# Fitting a minibinder to a DsrF/TusC family protein

The starting design is a 93-residue helical minibinder that rests its second and third helices against a sulfur relay (sulfurtransferase) protein of the DsrF/TusC family from Reinekea.

Target sequence: MSFNLIIVKSPSYLGRSHLESIEALMSLGLFEIEHRVVFFESGISWLLTGQQPEQEKSIEKQLNALPMYGTENLYFVEEHAGQLFPGQQLNENTAAVTEDTLVSWMHGADHIEVFG

Starting design: SNAEEIDRILAKENKRLFREAAQVYLRLRDRTLPETAGSPSGPKIEDIFGRGDRAFAKMAAFAAASDDPDELRTIFQVAVFVIQLVITNVRNA

Predicted starting complex, target first:
């Protein structure tokens, strides 16, 4: 019930801003903050695997480290992934949620923070 | 090689920065816990610093296992974010 909702809207291509976002996500797990992280619209590009340039391989490695830090509640909006990235493989440590579920979480969250 | 030497210098510097962050955290803890003992917020503040202690223990283990300056910089930056979470949660307690 009590949780912080983090919505990641910005694409992964901006170097320093995405690095700070990943570091903030790591801190949530280490500090044992109840969290739900939702990758939204173009923010889903963070989760693409297998076909990305070398810069995106660094992002993939850092995202794969999140469970080690305890930041495990990672989601993407199913409708957006289907619209923007059809047929593309997404990070396997994430789960799909619907837009309806996201709206419900937005109403229930203690705090909503938007990266992007 | 020079590239390897630069990496060693940067790793050493980033370990030093992490240790400074850890000392900042400990000073905050040591100041705050006695001041709030016995207050209505005391149990919440003890829980906050319990979580901080565990976070810093994990970061110290990660830092001790690494010679990669980029990984060590990440650990330092995460430590700074954890300190900010501690401060915010103490204020809200």

Binder helix 3 follows a target helix from E23, past A24, M26 and S27, to F31. Binder helix 2 covers target L30, F31 and the loop residue E32, while its F62 reaches target M68 and Y69. All structures and outcomes here come from computation, not from experiment.

Each mutant carries changes to the binder and is made from, and compared with, the running best, initially the starting design.

## Helix 2 and its neighbors on helix 3

What happens with R51W and G52M? Both sit on helix 2, where R51 lies against target F31 and E32, and G52 only grazes F31.

Result: A large predicted loss, so the starting design stays. The mutant has no reliable placement on the target. Two bulky side chains may crowd the approach to target F31, though neither can be blamed individually.

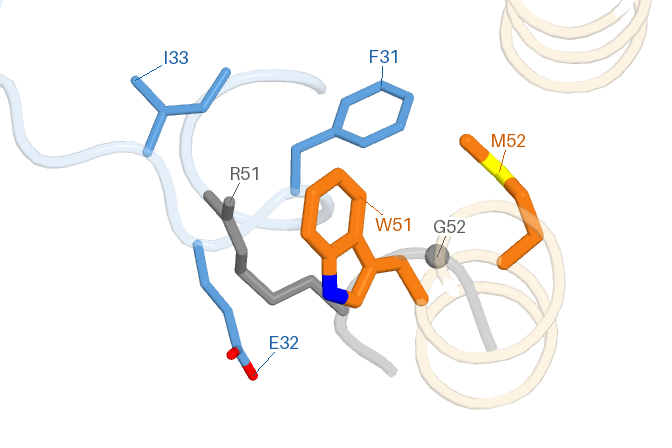
R51W and G52M near target F31, E32 and I33, with old side chains in gray, new ones in orange and target residues in blue. Dashes in these pictures mark polar contacts in a single prediction; the text goes by what most predictions agree on, which may be fewer bonds.

How about K58W with V78Q? K58 on helix 2 touches target L30, and V78 on helix 3 sits among target E23, M26 and S27.

Result: The mutant is predicted to bind far worse and is dropped. Its position is uncertain. Burying a polar glutamine beside target M26 could be costly, as could making room for tryptophan.

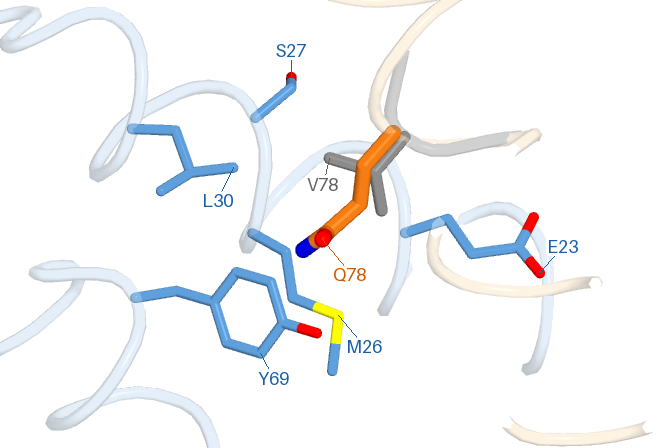
V78Q, laid onto the earlier design's pose, with target E23, M26, S27, L30 and Y69.

What do two histidines, R54H and V82H, do? R54 on helix 2 forms a salt bridge with target E32, while V82 on helix 3 meets target S27.

Result: Predicted affinity falls sharply, and neither change is kept. No dependable complex emerges. Histidine, shorter than arginine and mostly neutral, probably cannot replace the salt bridge, and its polar ring may fit poorly at 82.

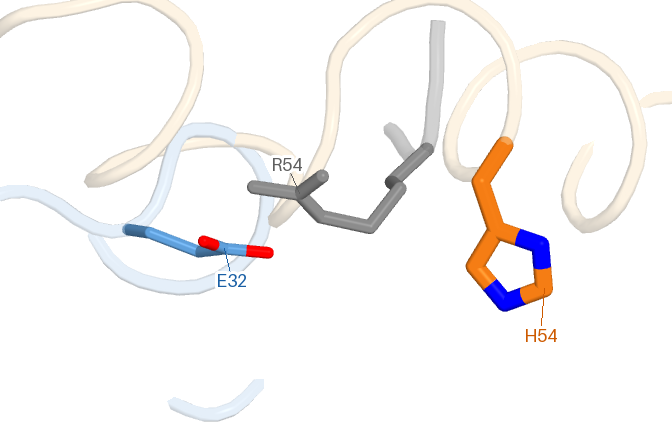
R54H, overlaid on the earlier design's pose, beside target E32.

## Along the target helix, from E23 to F31

Suppose the changes are V82I and N89E, both on helix 3. V82 touches target S27, and N89 just brushes target F31. Which way does the prediction move?

Result: A predicted gain, making this mutant the running best. I82 keeps target S27 and reaches L30 and F31, while E89 settles against F31. Binder L85 loses target S27. Isoleucine's extra carbon plausibly fills a hydrophobic gap, but either change could contribute.

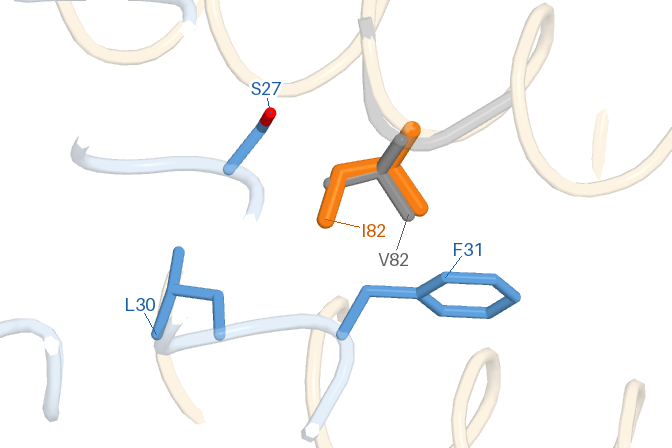
V82I with target S27, L30 and F31.

What follows from R51G with Q77H? R51 now hydrogen-bonds to the backbone of target F31, besides lying against F31 and E32. Q77 on helix 3 touches target E23.

Result: The pair underperforms badly in silico and is discarded. The binder cannot be placed with confidence. Glycine removes the arginine's packing and hydrogen bond and tends to loosen helices, a likely cost, although H77 may share the blame.

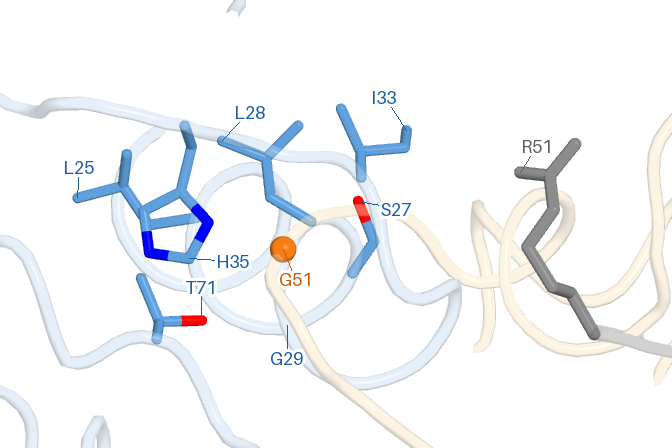
R51G, laid onto the earlier design's pose, with target residues including S27, L28, G29 and I33.

And if Q77H comes with L85I instead? Q77 rests on target E23, and L85, two turns further along, on target F31 and I33.

Result: This mutant is predicted to bind worse, so the running best stands. H77 hydrogen-bonds to target E23 and I85 keeps the leucine's partners, but binder V78 loses target S27. A small shift in packing may outweigh the new hydrogen bond.

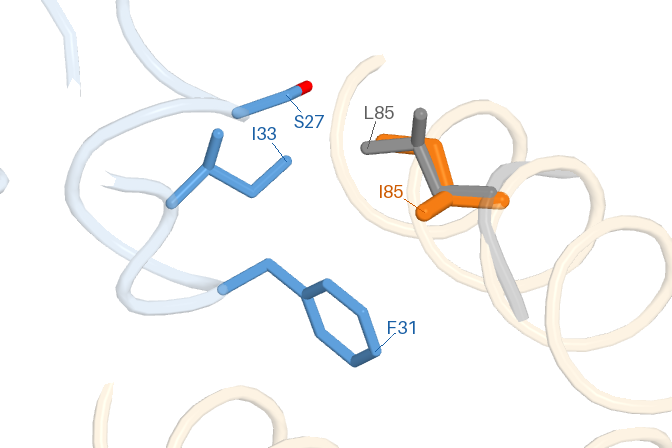
L85I beside target S27, F31 and I33.

What would you expect from F81R with L85M? F81, in the middle of helix 3, lies over target E23 and A24, while L85 touches target F31 and I33.

Result: Predicted affinity rises, and both changes join the running best. R81 keeps target E23 and A24, adds S27 and hydrogen-bonds to the backbone of E20. M85 retains target F31 and I33. Arginine probably suits this acidic neighborhood, offering a positive tip on a stem that can still pack, though the methionine may also matter.

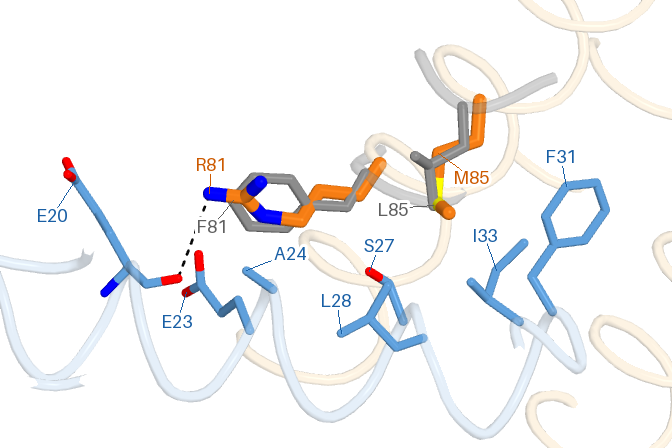
F81R and L85M with target E20, E23, A24, S27, F31 and I33.

## The patch around target E23, M26 and Y69

How do Q77R and V78L fare together? Q77 contacts target E23, and V78 contacts target E23, M26 and S27.

Result: Predicted affinity is about the same, and the pair is not adopted. R77 makes a salt bridge with target E23, and L78 gives up target S27 for L30 and Y69. Meanwhile binder T74 loses target M26, and binder I82 loses target S27 and L30. The gains and losses appear to cancel.

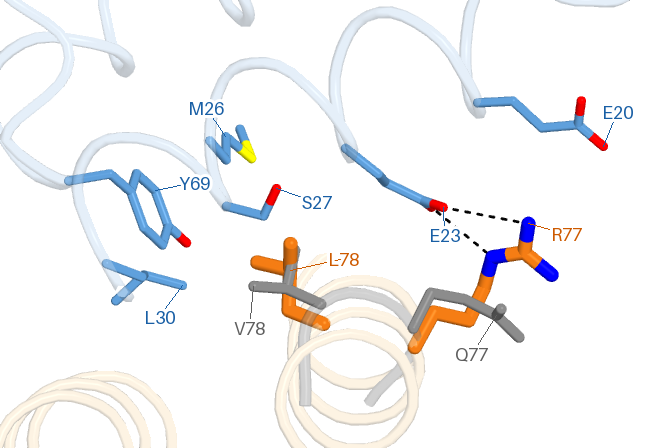
V78L and Q77R with target E20, E23, M26, S27, L30 and Y69.

What if V78L is paired with L10K? V78 again starts against target E23, M26 and S27, whereas L10, on helix 1, has no lasting contact with the target.

Result: The mutant outperforms the running best in silico and replaces it. L78 keeps the valine's partners and adds target L30 and Y69, although binder T74 loses target M26 and binder I82 loses target S27. K10 stays out of the interface. Leucine's longer hydrophobic reach is the likelier explanation, but an indirect effect of K10 cannot be excluded.

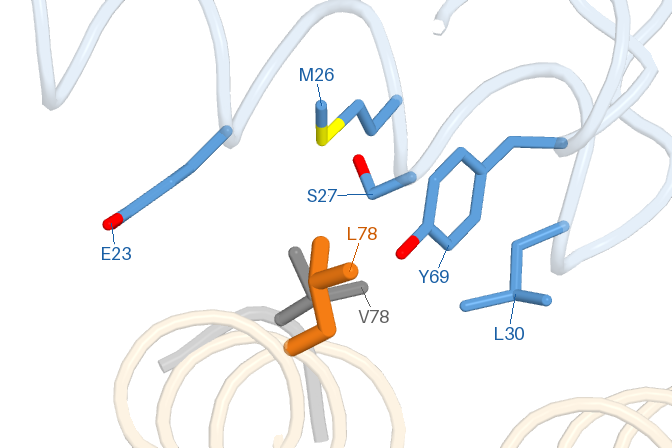
V78L among target E23, M26, S27, L30 and Y69.

## Around target F31 and the adjoining loop

What comes of two tyrosines, R54Y and Q77Y? R54 pairs with the charge of target E32, and Q77 lies against target E23.

Result: The pair is predicted to be very harmful and is left behind. Each tyrosine still touches the same target glutamate, but the salt bridge is gone. Neutral rings seem poor partners for these acidic residues, and the missing charge at 54 may account for much of the loss.

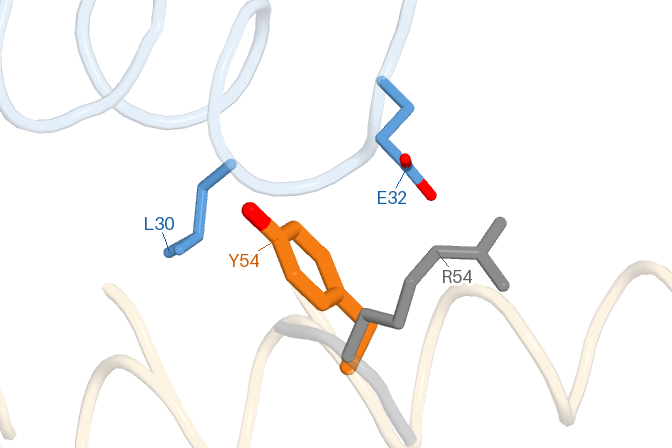
R54Y beside target L30 and E32.

Now take G52I with E89Y. G52 scarcely reaches target F31 from helix 2, while E89 leans on it from helix 3. How does the interface respond?

Result: Predicted affinity falls steeply, leaving the running best in place. No trustworthy arrangement is found. As with G52M earlier, there may be too little room for a large side chain at 52, though the tyrosine's part is unknown.

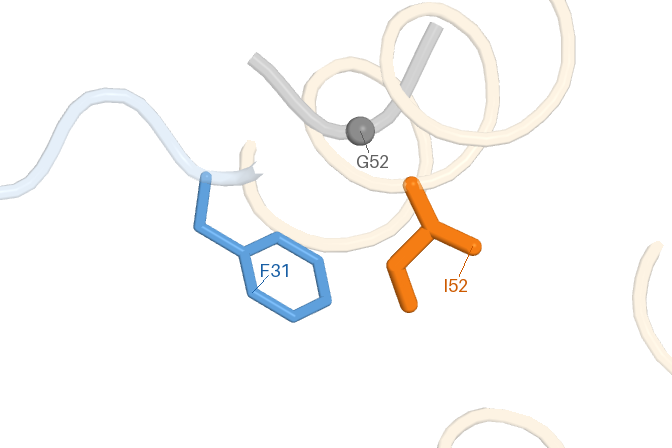
G52I next to target F31.

What about A61S with M85L, which restores the original leucine? A61 on helix 2 makes no consistent target contact, and M85 touches target F31 and I33.

Result: The changes are predicted to be harmless but bring no gain, so A61 and M85 stay. S61 remains off the target, L85 holds target F31 without I33, and binder R81 loses target S27. Leucine and methionine look nearly interchangeable here, suggesting that F81R mattered more than L85M in their shared gain.

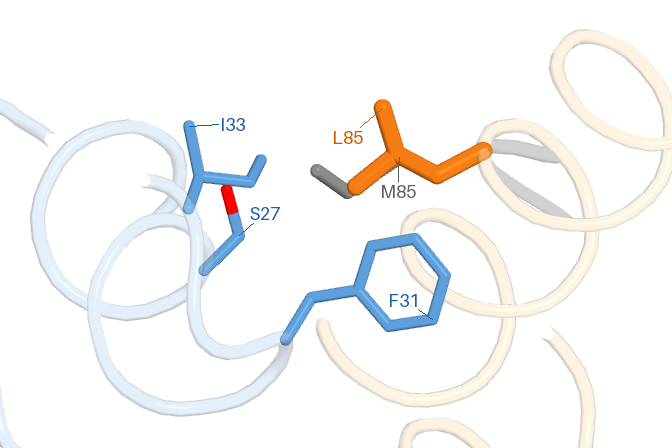
M85L with target S27, F31 and I33.

Where do R51M and V86L lead? R51 lies along target F31 and E32 and bonds to the F31 backbone. V86 on helix 3 also touches target F31.

Result: To a large predicted loss, and the mutant is set aside. Its binding geometry is unresolved. Methionine resembles arginine's stem but cannot donate its hydrogen bond, which may be the problem, and leucine could also overfill the space at 86.

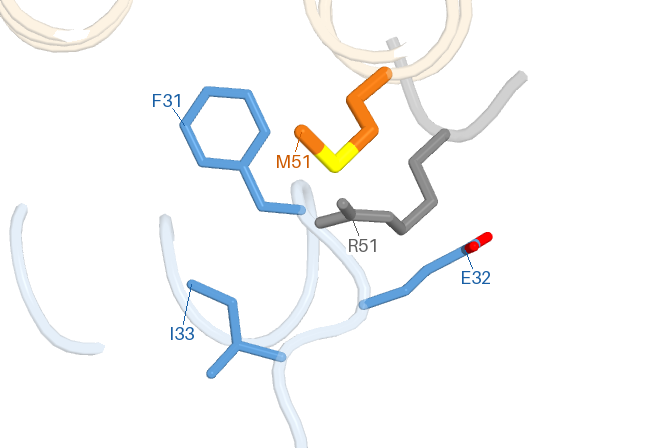
R51M near target F31, E32 and I33.

## The center, around target L30

What is the effect of L78K with E89L? L78 nestles among target E23, M26, S27, L30 and Y69, and E89 touches target F31.

Result: This mutant is predicted to bind much worse and is not carried forward. It finds no convincing position. Although target E23 is close, lysine would probably have to bury its charge among largely hydrophobic neighbors. Any cost of E89L cannot be separated out.

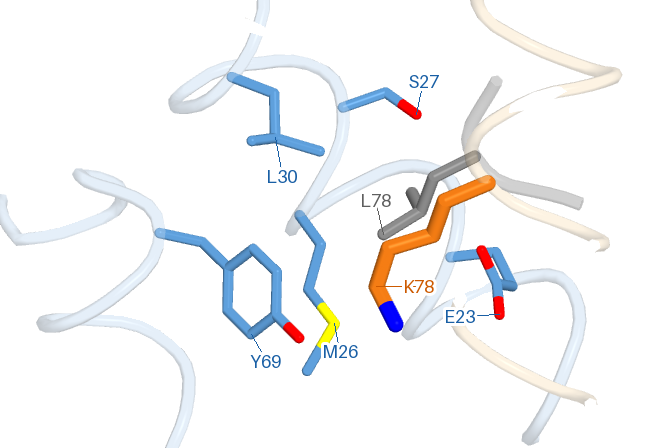
L78K with target E23, M26, S27, L30 and Y69.

And L78F, together with D70R? L78 occupies that same patch between target E23 and Y69, while D70, early in helix 3, has no regular target partner.

Result: The mutant underperforms by a wide margin in silico, and the running best is unchanged. F78 keeps the leucine's contacts except target S27, binder M85 trades target I33 for S27, and R70 finds no steady partner. These modest differences do not explain so large a loss. The rigid ring may shift helix 3, or the charge reversal may unsettle the start of that helix.

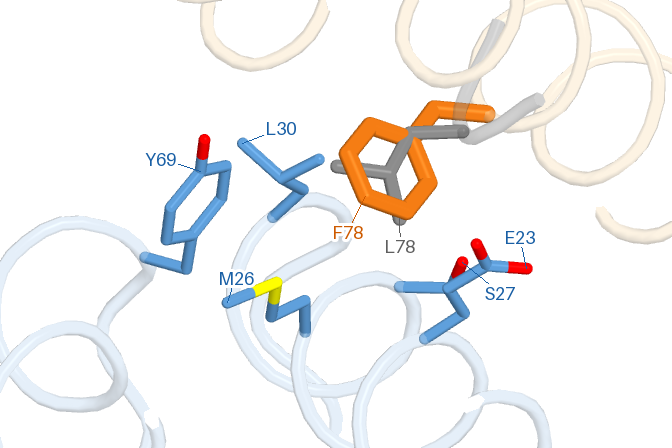
L78F among target E23, M26, S27, L30 and Y69.

How does helix 2 take R54E and K58G? R54 supplies the salt bridge to target E32, and K58 lies across target L30.

Result: Both are rejected after a steep fall in predicted affinity. The modelled complex is too uncertain to show contacts. Glutamate would be expected to repel target E32, while glycine would uncover target L30 and might weaken the helix.

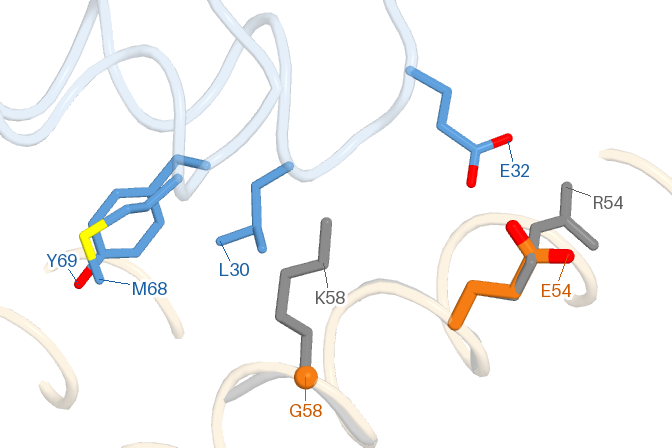
K58G and R54E, superimposed on the earlier design's pose, with target L30, E32, M68 and Y69.

## Either side of target F31

What do G52M and A55I bring? They sit a turn apart on helix 2, with G52 skimming target F31 and A55 against target L30.

Result: A heavy predicted loss, so glycine and alanine remain. No well-defined complex is predicted. Small residues here probably let helix 2 lie close to the target. Every mutant that enlarges 52 fares similarly, though always with a second change.

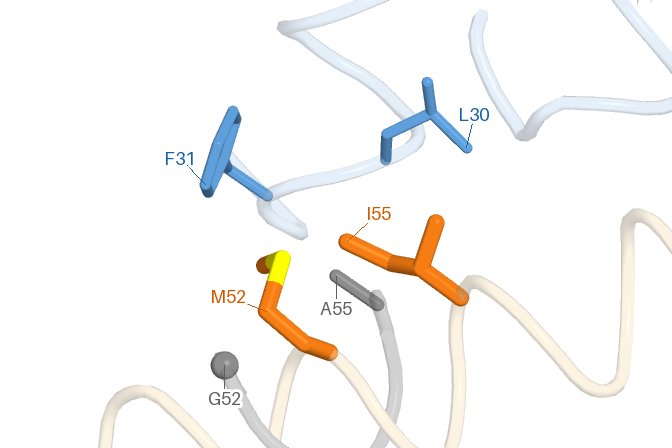
A55I and G52M beside target L30 and F31.

What happens with T88R and E89N, which brings back the original asparagine? Near the end of helix 3, T88 has no persistent target contact, and E89 rests on target F31.

Result: The mutant is predicted to bind about as well, and the running best is retained. R88 does not engage the target, and N89 only brushes target F31. Unless R88 compensates, the glutamate's contact seems to matter little, pointing to V82I as the likelier source of the gain it shared with N89E.

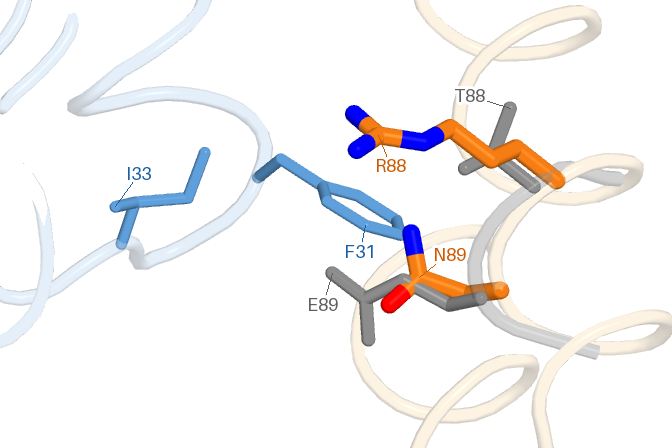
E89N and T88R with target F31 and I33.

## The whole interface

The overall best carries L10K, V78L, F81R, V82I, L85M and N89E. It is predicted to bind far better than the starting design, and its interface is modelled with confidence.

Final design: SNAEEIDRIKAKENKRLFREAAQVYLRLRDRTLPETAGSPSGPKIEDIFGRGDRAFAKMAAFAAASDDPDELRTIFQLAVRIIQMVITEVRNA

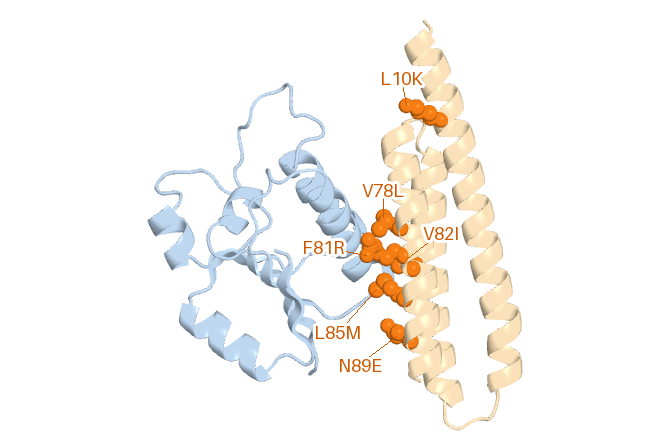
The final complex, with the target in pale blue, the binder in pale orange and side chains that differ from the start as orange spheres.

So what does this target want? Because the changes come in pairs, each preference is an inference. The predictions favor medium-sized hydrophobic side chains along binder helix 3: leucine at 78 against target M26, L30 and Y69, isoleucine at 82 against target L30 and F31, and methionine or leucine at 85, with valine at 86, over target F31. From helix 2, A55, K58 and M59 cover target L30, and F62 meets target M68 and Y69, although 59 and 62 are never varied.

Around that core, the predictions favor arginine at binder 51 for the backbone of target F31, at 54 for the charge of target E32, and at 81 beside target E23. Glutamine serves at binder 77, and either glutamate or asparagine appears acceptable at 89.

They disfavor bulk at binder 52 and 55, replacing the arginines at 51 and 54, and polar, charged or aromatic side chains at 78. The favored binder fills the hydrophobic center without crowding it and meets the acidic residues on either side with positive charge.